The target is a DUF2200 domain-containing protein from Cyclobacterium qasimii, and the binder is an antibody Fv, with a heavy chain (HC) and a light chain (LC). The surface the binder covers is made of helices and the loops beside them, and it is mostly polar. Glutamines recur across it (Q15, Q31, Q32, Q57, Q60, Q61), with D12 at one edge and H40 at another. Between them lie greasier spots: L19, L35, P37 and W64. HC sits over the stretch from G10 to T34, while LC covers L35, P37, H40 and the helix carrying Q57, Q60, Q61 and W64.

The structures and the binding outcomes below are all computed; none has been measured. Residues are numbered sequentially along each chain, not by an antibody scheme. Each mutant is compared with the parent, meaning the best design so far.

Target sequence: MHQVIEWLTGYDEKQQQALIASKATFETFFQQATLNPNVHLIKGLICGYRVEEITNQLTQQVRWLNKLVDELAKGKKMEKIMRVN

Starting binder, the first parent: VH: DVQLQESGPSLVKPSQTLSLTCSVTGDLILIFRSSWIRKFPGNRLEYMGYVKSSGKTYYNPSLKSRISITRDTSKNQYYLDLNSVTTEDTATYYCANRNLNYWGQGTLVTVSA VL: DIVLTQSPATLSVTPGNSVSLSCRASQSIGYMLHWYQQKSHESPRLLIKYTRWLVSGIPSRFSGSGSGTDFTLSINSVETEDFGMYFCQQAVTEIATFGGGTKLEIK

Folding the sequences together gives this model.
Amino acid sequence: MHQVIEWLTGYDEKQQQALIASKATFETFFQQATLNPNVHLIKGLICGYRVEEITNQLTQQVRWLNKLVDELAKGKKMEKIMRVN
Amino acid sequence: DVQLQESGPSLVKPSQTLSLTCSVTGDLILIFRSSWIRKFPGNRLEYMGYVKSSGKTYYNPSLKSRISITRDTSKNQYYLDLNSVTTEDTATYYCANRNLNYWGQGTLVTVSA
Amino acid sequence: DIVLTQSPATLSVTPGNSVSLSCRASQSIGYMLHWYQQKSHESPRLLIKYTRWLVSGIPSRFSGSGSGTDFTLSINSVETEDFGMYFCQQAVTEIATFGGGTKLEIK
């Protein structure tokens, strides 16, 4: 879990814990995030919508997170979750 | 929101070390990651380096190991040291966060004999 | 190193007209490009992140487009407060690089 979030956002485990403890909104959570350069390789369906086609910024960021977490929960290997070019 | 303030000398002599402080206040400062950027006369911006929350640093190769970025997490302060300065280091120096959406006001540092 | 080339260096425009500013990367950077405005005696201001995402509080007359190596900042109906320097920045590498800037000035 923490490794996937770090790959997506650049936040290490301590930073993630601080954000959770502060009850940060997703907007606040993504405000200082440094998105991985390969986020554009995150593709596929979540809740009936293709994540690559979402136009709203915050919605897409949250769906990227949801997509990666879903892949982790389904047993996908970390090296496949952490997209490489 | 975070707020950033640069402080330090405005005049430095050649061959000396330029030392600046960035003081950080505001929300969620524990997740803050510091960057230093400078703007030369003629409007060229140069990203100098940054420090991760782990303390690991990343430096622009153009600064040829003259640069050091350190921190004091108890004071929420970040420090830039640039060694062996020349007149070509005259610039406005900014601190900012890693994703560059929060910037300090900038401080002009002139390197002159 | 990733080099960003901005063109034109200076762009003269009458307020009310629309303009486009170009940023070209020396290699593909996907969508990892940000745009900044810097007015005289001010700090850089983030306008657009990740090619097309308008930052909260930035007027909707600003927009961004492109991908890979070719990127555009567009200003629809330039206002007098828009004059100043514009910079692109790549967000792929640990050490960011900036373009040389475009000066937007009154015609």
């Amino acid at each position: 879990m923490h490794q996937v979030i770090e790959w997506l956002t650049g936040y290490d485990e301590k930073q993630q814990q601080a954000l959770i403890a502060s009850k940060a909104t997703f907007e606040t959570f993504f405000q200082q995030a440094t998105l991985n350069p390969n986020v554009h390789l995150i593709k596929g369906l979540i809740c009936g919508y293709r994540v690559e086609e979402i136009t709203n910024q915050l919605t897409q960021q949250v769906r990227w997170l949801n997509k990666l977490v879903d892949e982790l929960a389904k047993g996908k290997k970390m090296e496949k979750i952490m997209r490489v070019n | 929101d975070v707020q950033l303030q640069e402080s330090g000398p405005s005049l430095v002599k050649p061959s000396q070390t330029l030392s600046l402080t960035c003081s950080v206040t505001g929300d969620l400062i524990l997740i803050f990651r510091s960057s230093w950027i400078r703007k030369f006369p003629g409007n060229r911006l140069e990203y100098m380096g940054y420090v991760k929350s782990s303390g690991k640093t990343y430096y622009n190769p153009s600064l040829k190991s003259r640069i050091s970025i350190t921190r004091d997490t108890s004071k929420n302060q970040y420090y830039l040291d640039l060694n062996s300065v020349t007149t070509e280091d005259t610039a406005t120096y900014y601190c900012a966060n890693r994703n560059l959406n929060y910037w300090g006001q900038g401080t002009l540092v002139t390197v002159s004999a | 190193d990733i080099v960003l080339t901005q063109s034109p260096a200076t762009l003269s425009v009458t307020p009310g007209n629309s303009v486009s500013l170009s940023c070209r990367a020396s290699q593909s950077i996907g969508y990892m490009l940000h745009w900044y405005q810097q007015k005289s005696h001010e700090s850089p201001r983030l306008l657009i992140k990740y090619t097309r995402w308008l930052v909260s509080g930035i007027p909707s007359r600003f927009s961004g487009s492109g991908s890979g190596t070719d990127f555009t900042l567009s200003i629809n109906s330039v206002e007098t407060e828009d004059f100043g320097m514009y910079f692109c920045q790549q967000a792929v590498t640990e050490i960011a690089t900036f373009g040389g800037g475009t000066k937007l000035e009154i015609k």

## HC N101A

With respect to the target, does the N101A mutant of HC bind more tightly than the parent? No; binding is predicted to be much weaker. N101 sits in CDR-H3, where its side chain hydrogen-bonds to the backbone of target Q31. The model finds no placement of the mutant it can trust, so A101 has no contacts to read. A likely reason for the loss is that alanine's small, nonpolar side chain cannot make that hydrogen bond.

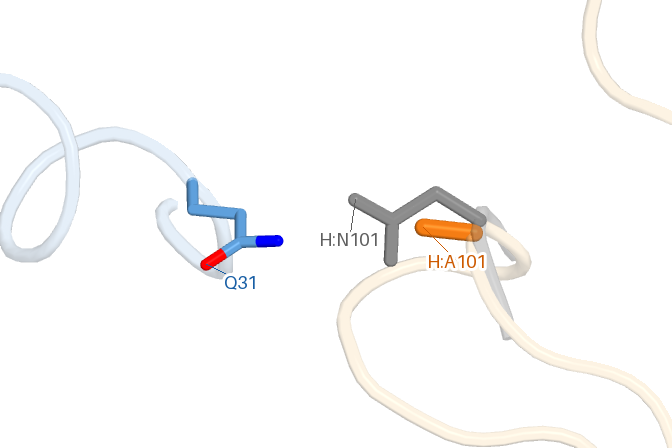
HC N101A, with the mutant laid onto the parent's pose: the old side chain is gray, the new one orange, and target residue Q31 blue. Here and below, any dashes link polar atoms that lie close in one sampled model; the text goes by what most predictions agree on, which may be fewer bonds.

## HC S53Q

Is S53Q in HC expected to increase the affinity of the binder for the target? No; essentially no change is expected. In the parent, S53 in CDR-H2 hydrogen-bonds to target D12 and packs against Q15. The longer Q53 holds no lasting contact with the target. Elsewhere, LC V92 now packs against P37, which may offset the loss, though the contacts alone cannot settle that.

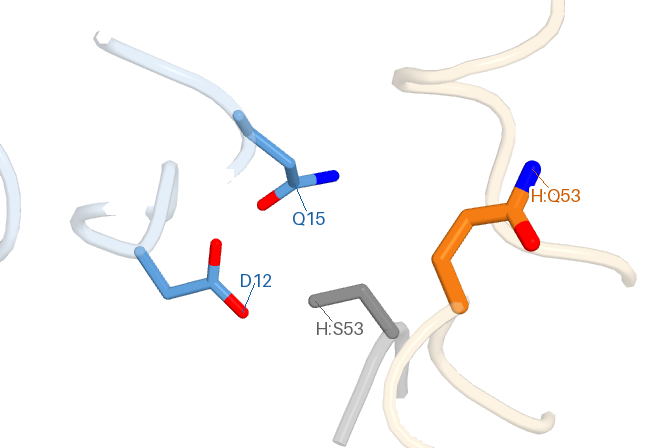
HC S53Q beside target residues D12 and Q15.

## HC S53N

Is the S53N mutant of HC going to bind the target worse? No, about equally, by the prediction. The parent is still the starting design, so S53 again begins with its hydrogen bond to D12 and its packing on Q15. N53 makes only glancing contact with D12, K14 and Q15. Asparagine is polar, like serine, but here that does not yield a firm hydrogen bond. The unchanged result suggests that the contacts of S53 contribute little.

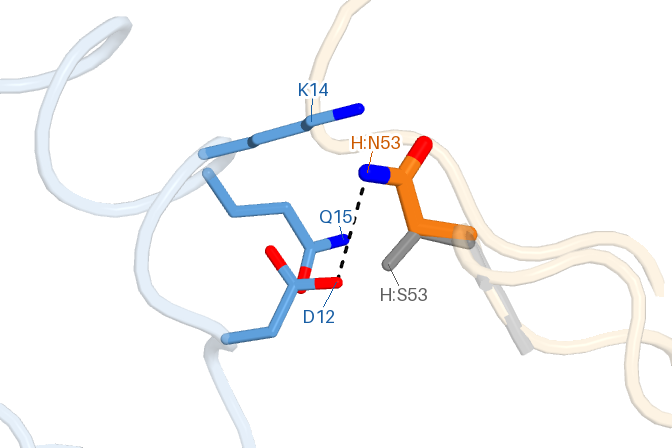
HC S53N beside target residues D12, K14 and Q15.

## HC N101S

Is the N101S mutant of HC a stronger binder? No, it is predicted to be a much weaker one. The parent's N101 side chain bonds to the backbone of Q31, and with serine the model again fails to settle on a reliable pose. Serine can form hydrogen bonds, so polarity alone does not seem to be enough. Its side chain is shorter than asparagine's and lacks the amide, which may leave it unable to replace the original contact.

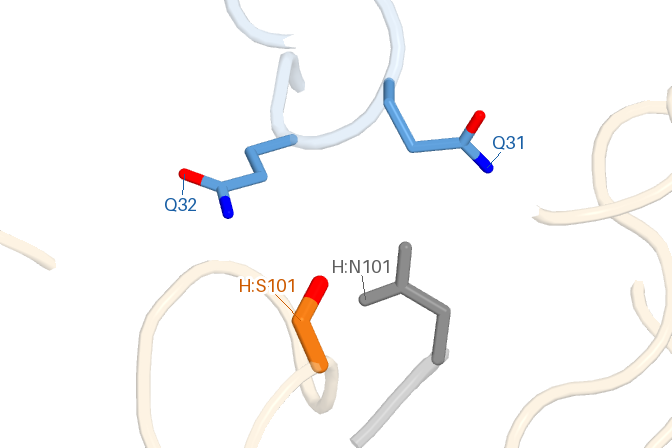
HC N101S beside target residues Q31 and Q32.

## HC L28V

Is binding gained or reduced with L28V in HC? Reduced, and by a large margin, according to the prediction. L28 belongs to CDR-H1 and packs against target L19, one greasy side chain on another. The mutant has no trustworthy pose, so the fate of that contact is unknown. Valine is also hydrophobic but smaller, and the lost reach may matter here; that is a tentative reading for so large a drop.

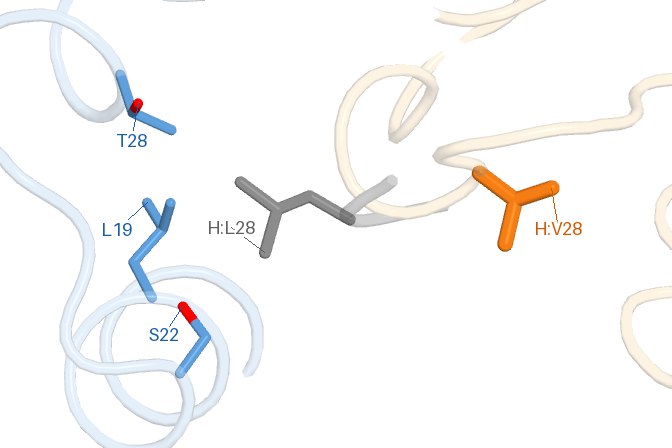
HC L28V, with the mutant laid onto the parent's pose, beside target residues L19, S22 and T28.

## HC R33E

Does R33E in HC confer improved recognition of the target? Yes, recognition is predicted to improve, and E33 is carried into the new parent. R33, in CDR-H1, has plenty of contacts: hydrogen bonds to the backbone of G10 and Q32, another to T34, and packing on Y11. E33 replaces all of these with a single hydrogen bond to Q15. The mutation reverses the charge, but the listed contacts do not explain why the exchange should help.

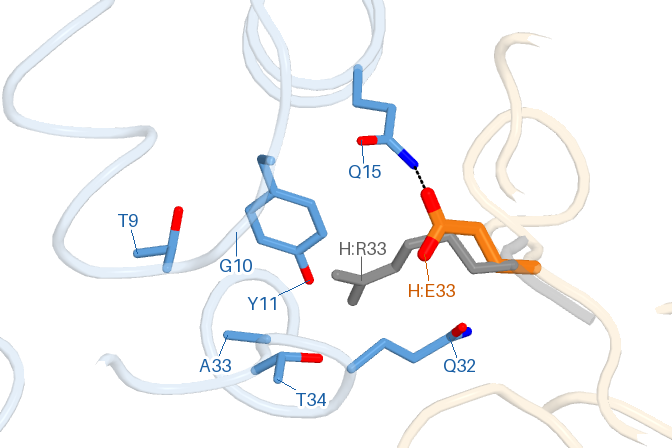
HC R33E beside target residues T9, G10, Y11, Q15, Q32, A33 and T34.

## LC G30H

With respect to the target, does the G30H mutant of LC bind more tightly than the parent? Yes, it is predicted to bind more tightly, so the parent now carries both HC E33 and LC H30. G30 lies in CDR-L1 and, having no side chain, makes no lasting contact with the target. H30 both packs against target H40 and hydrogen-bonds to it. The gain plausibly comes from putting a polar, aromatic ring where there was nothing to meet H40.

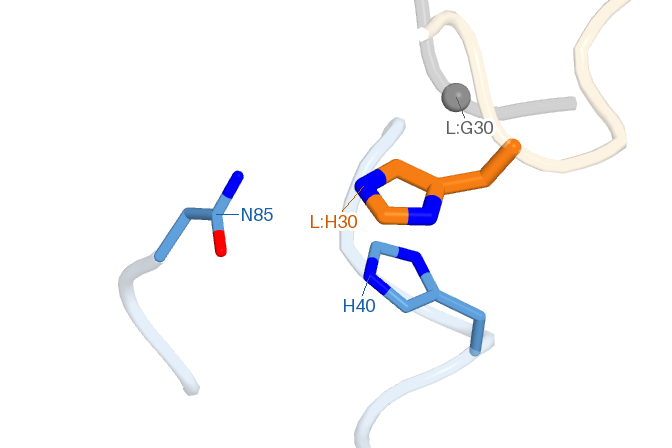
LC G30H beside target residues H40 and N85.

## HC K52S

Is K52S in HC expected to increase the affinity of the binder for the target? No; no real change is expected. K52, in CDR-H2, only grazes target E6, and S52 has no steady contact at all. The charges of lysine and glutamate are opposite, but so slight a contact probably contributes little. Other contacts shift too: LC Y31 packs on H40 and the LC R52 side chain bonds to the backbone of T55, while HC E33 loses its hydrogen bond to Q15.

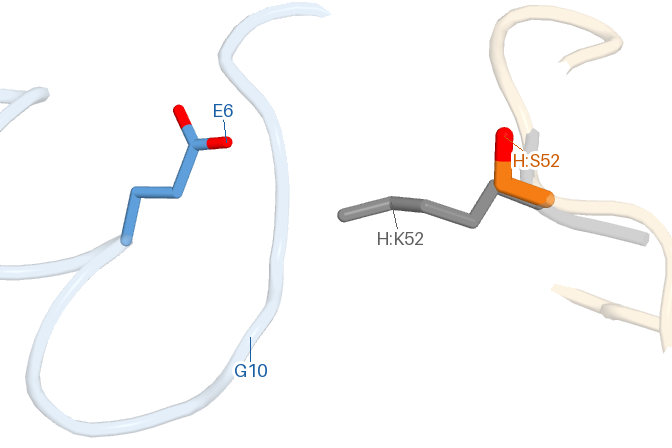
HC K52S beside target residues E6 and G10.

## HC I31M

Is the I31M mutant of HC going to bind the target worse? Yes, worse, by the prediction. I31 is a central CDR-H1 residue: it packs against Y11, Q15, L19 and Q32, and its own backbone hydrogen-bonds to Q15. M31 keeps only a faint touch on Q15. Methionine is hydrophobic as well, so greasiness alone does not appear to suffice; isoleucine's compact, branched shape may suit this spot better than a long, flexible chain.

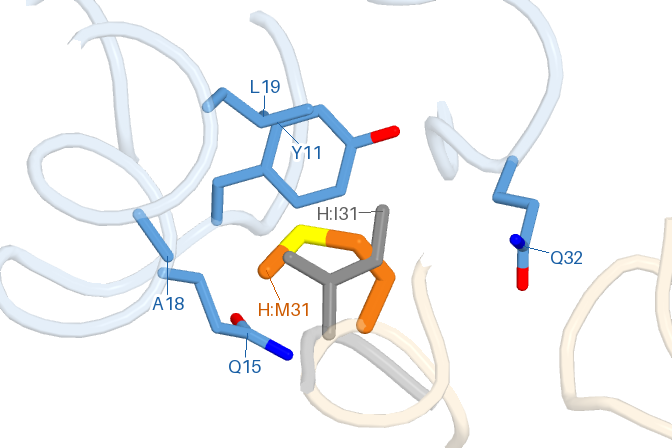
HC I31M beside target residues Y11, Q15, A18, L19 and Q32.

## HC S53A

Is the S53A mutant of HC a stronger binder? No, it is predicted to bind about as well as the parent. S53 again starts with a hydrogen bond to D12 and packing on Q15. A53 keeps the packing but, without a hydroxyl, loses the hydrogen bond. Since the prediction hardly moves, that bond to D12 seems to be worth little.

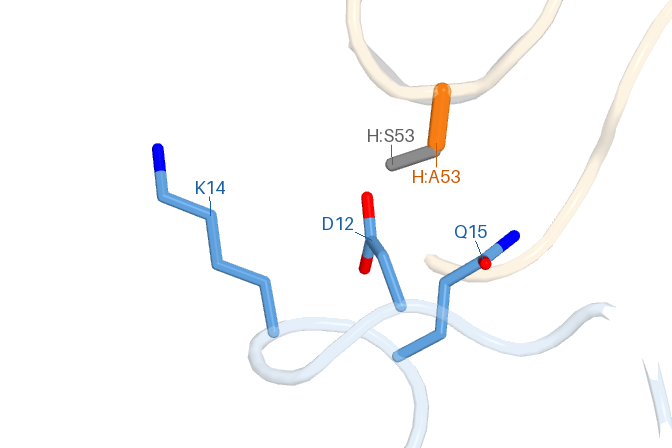
HC S53A beside target residues D12, K14 and Q15.

## HC N97A

Is binding gained or reduced with N97A in HC? Reduced, the prediction says. In this parent N97, from CDR-H3, hydrogen-bonds to target Q32, whereas A97 barely reaches that residue. Alanine's side chain has no polar group to pair with the glutamine, which probably accounts for the loss. A new hydrogen bond from LC R52 to the backbone of T55 appears in the mutant, but evidently does not make up for it.

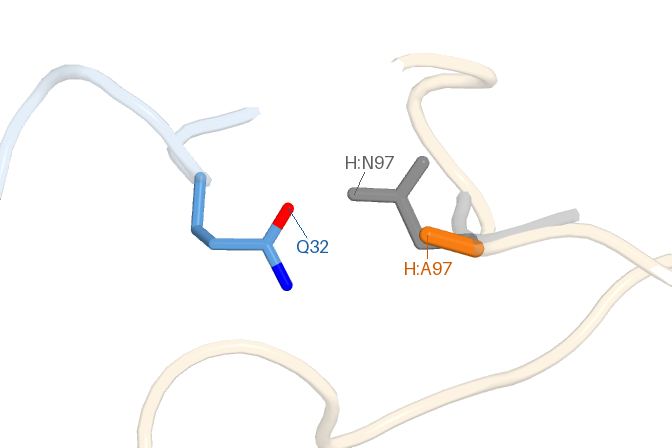
HC N97A beside target residue Q32.

## HC L28R

Does L28R in HC confer improved recognition of the target? No; recognition is predicted to be about the same. In the current parent, HC L28 packs against target T28. R28 keeps that packing and adds a hydrogen bond to Q31. The extra bond brings no visible benefit, perhaps because it is offset by the cost of giving up a hydrophobic side chain. Arginine is long, so unlike valine it does not shorten the reach at this position.

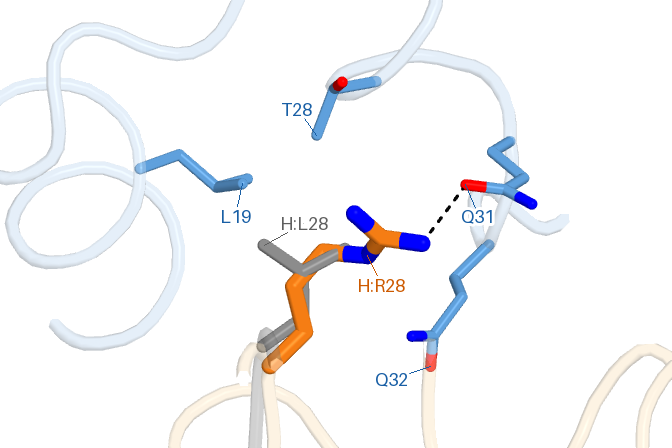
HC L28R beside target residues L19, T28, Q31 and Q32.

## LC V92Y

With respect to the target, does the V92Y mutant of LC bind more tightly than the parent? Yes, tighter binding is predicted, and Y92 joins HC E33 and LC H30 in the parent. V92, in CDR-L3, only brushes P37. Y92 packs firmly on P37 and hydrogen-bonds to N85. A larger aromatic side chain with a hydroxyl can serve both neighbors, which likely underlies the gain. Two other contacts also appear: HC L28 on L19, and LC R52 with the backbone of T55.

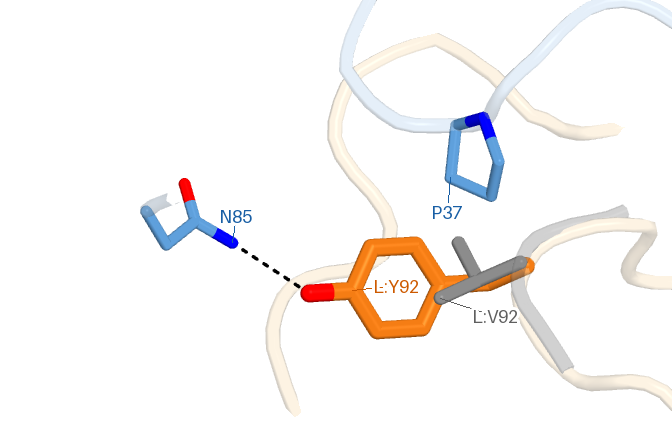
LC V92Y beside target residues P37 and N85.

## HC I31T

Is I31T in HC expected to increase the affinity of the binder for the target? No; a decrease is expected. I31 packs on Q15, L19 and Q32 in this parent, with its backbone bonded to Q15. T31 has no steady contact. Threonine is branched like isoleucine but smaller and more polar, so it probably suits the greasy side of this site less well. Nearby, HC I29 picks up L19, and HC L30 picks up Y11 and Q15, but HC L28, N97 and N101 lose their contacts with L19, Q32 and the Q31 backbone.

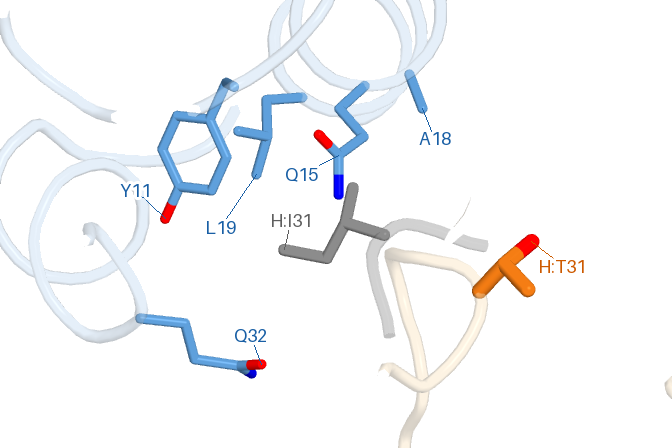
HC I31T beside target residues Y11, Q15, A18, L19 and Q32.

## LC Y50W

Is the Y50W mutant of LC going to bind the target worse? Yes, much worse, by the prediction. Y50, in CDR-L2, packs on L35 and its side chain hydrogen-bonds to the L35 backbone. W50 still packs on L35, and on Q61 as well, but the hydrogen bond is gone. Tryptophan is bulkier and lacks tyrosine's hydroxyl, and either difference could be to blame. Contacts also vanish farther away: HC L28 with L19, HC N97 with Q32, and LC R52 with Q60.

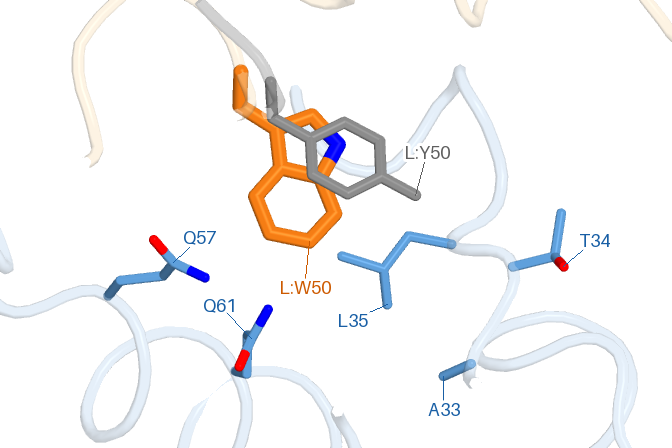
LC Y50W beside target residues A33, T34, L35, Q57 and Q61.

## HC S34A

Is the S34A mutant of HC a stronger binder? No, it is predicted to bind about as well. S34 is in CDR-H1 but has no steady contact with the target, and neither does A34. Swapping one small side chain for another, away from the target, would be expected to change little.

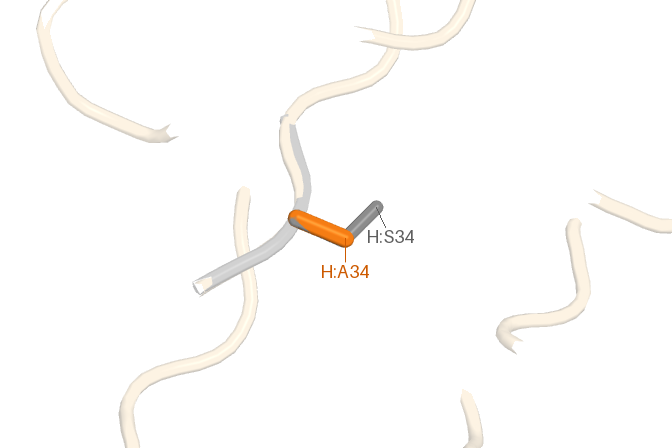
HC S34A, with no target residue close enough to be drawn.

## The best design

The best design overall is the parent left after the last trial: the starting binder with HC R33E + LC G30H + LC V92Y. It is predicted to bind far more strongly than the start, and its modelled interface is held with moderate confidence.

Final binder: VH: DVQLQESGPSLVKPSQTLSLTCSVTGDLILIFESSWIRKFPGNRLEYMGYVKSSGKTYYNPSLKSRISITRDTSKNQYYLDLNSVTTEDTATYYCANRNLNYWGQGTLVTVSA VL: DIVLTQSPATLSVTPGNSVSLSCRASQSIHYMLHWYQQKSHESPRLLIKYTRWLVSGIPSRFSGSGSGTDFTLSINSVETEDFGMYFCQQAYTEIATFGGGTKLEIK

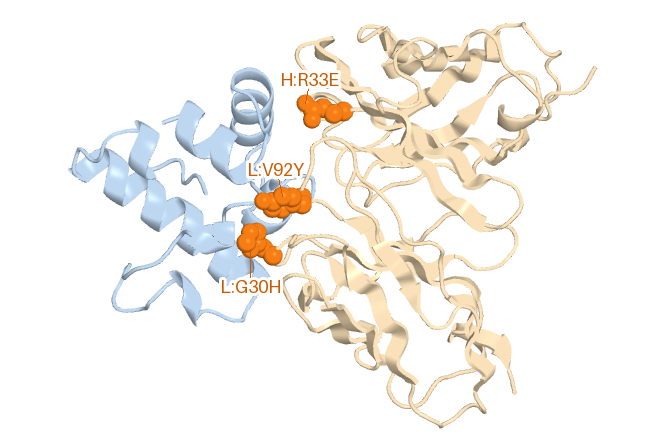
The whole final complex, with the target pale blue, the binder pale orange, and the side chains that differ from the start shown as orange spheres.

## What this target wants from a binder

The predictions favor a binder that meets the polar Q31–Q32 stretch with asparagines from CDR-H3. HC N101 looks the most demanding, since neither alanine nor serine replaces it; HC N97 also matters, though only alanine was tried there. Next to them, HC 31 wants isoleucine, both greasy and compact, over Q15, L19 and Q32. Methionine and threonine each fall short.

HC 28 calls for more care. Valine is predicted to do badly and arginine about as well as leucine, but they were tested in different parents. Keeping a side chain with reach is the safer reading.

On the light chain, aromatic side chains with a polar group do well: histidine at 30 against H40, and tyrosine at 92 against P37 and N85. Tyrosine at 50 is best left alone, as extra bulk without the hydroxyl is predicted to cost a great deal.

Glutamate at HC 33 is favored over arginine, but the reason remains open, especially as it ends up near D12, which carries the same charge. HC 34, 52 and 53 tolerate the changes tried, so they offer little leverage on affinity. What to avoid is trimming the CDR-H3 asparagines, or judging a mutation by its number of contacts alone: R33E loses several and is still predicted to help.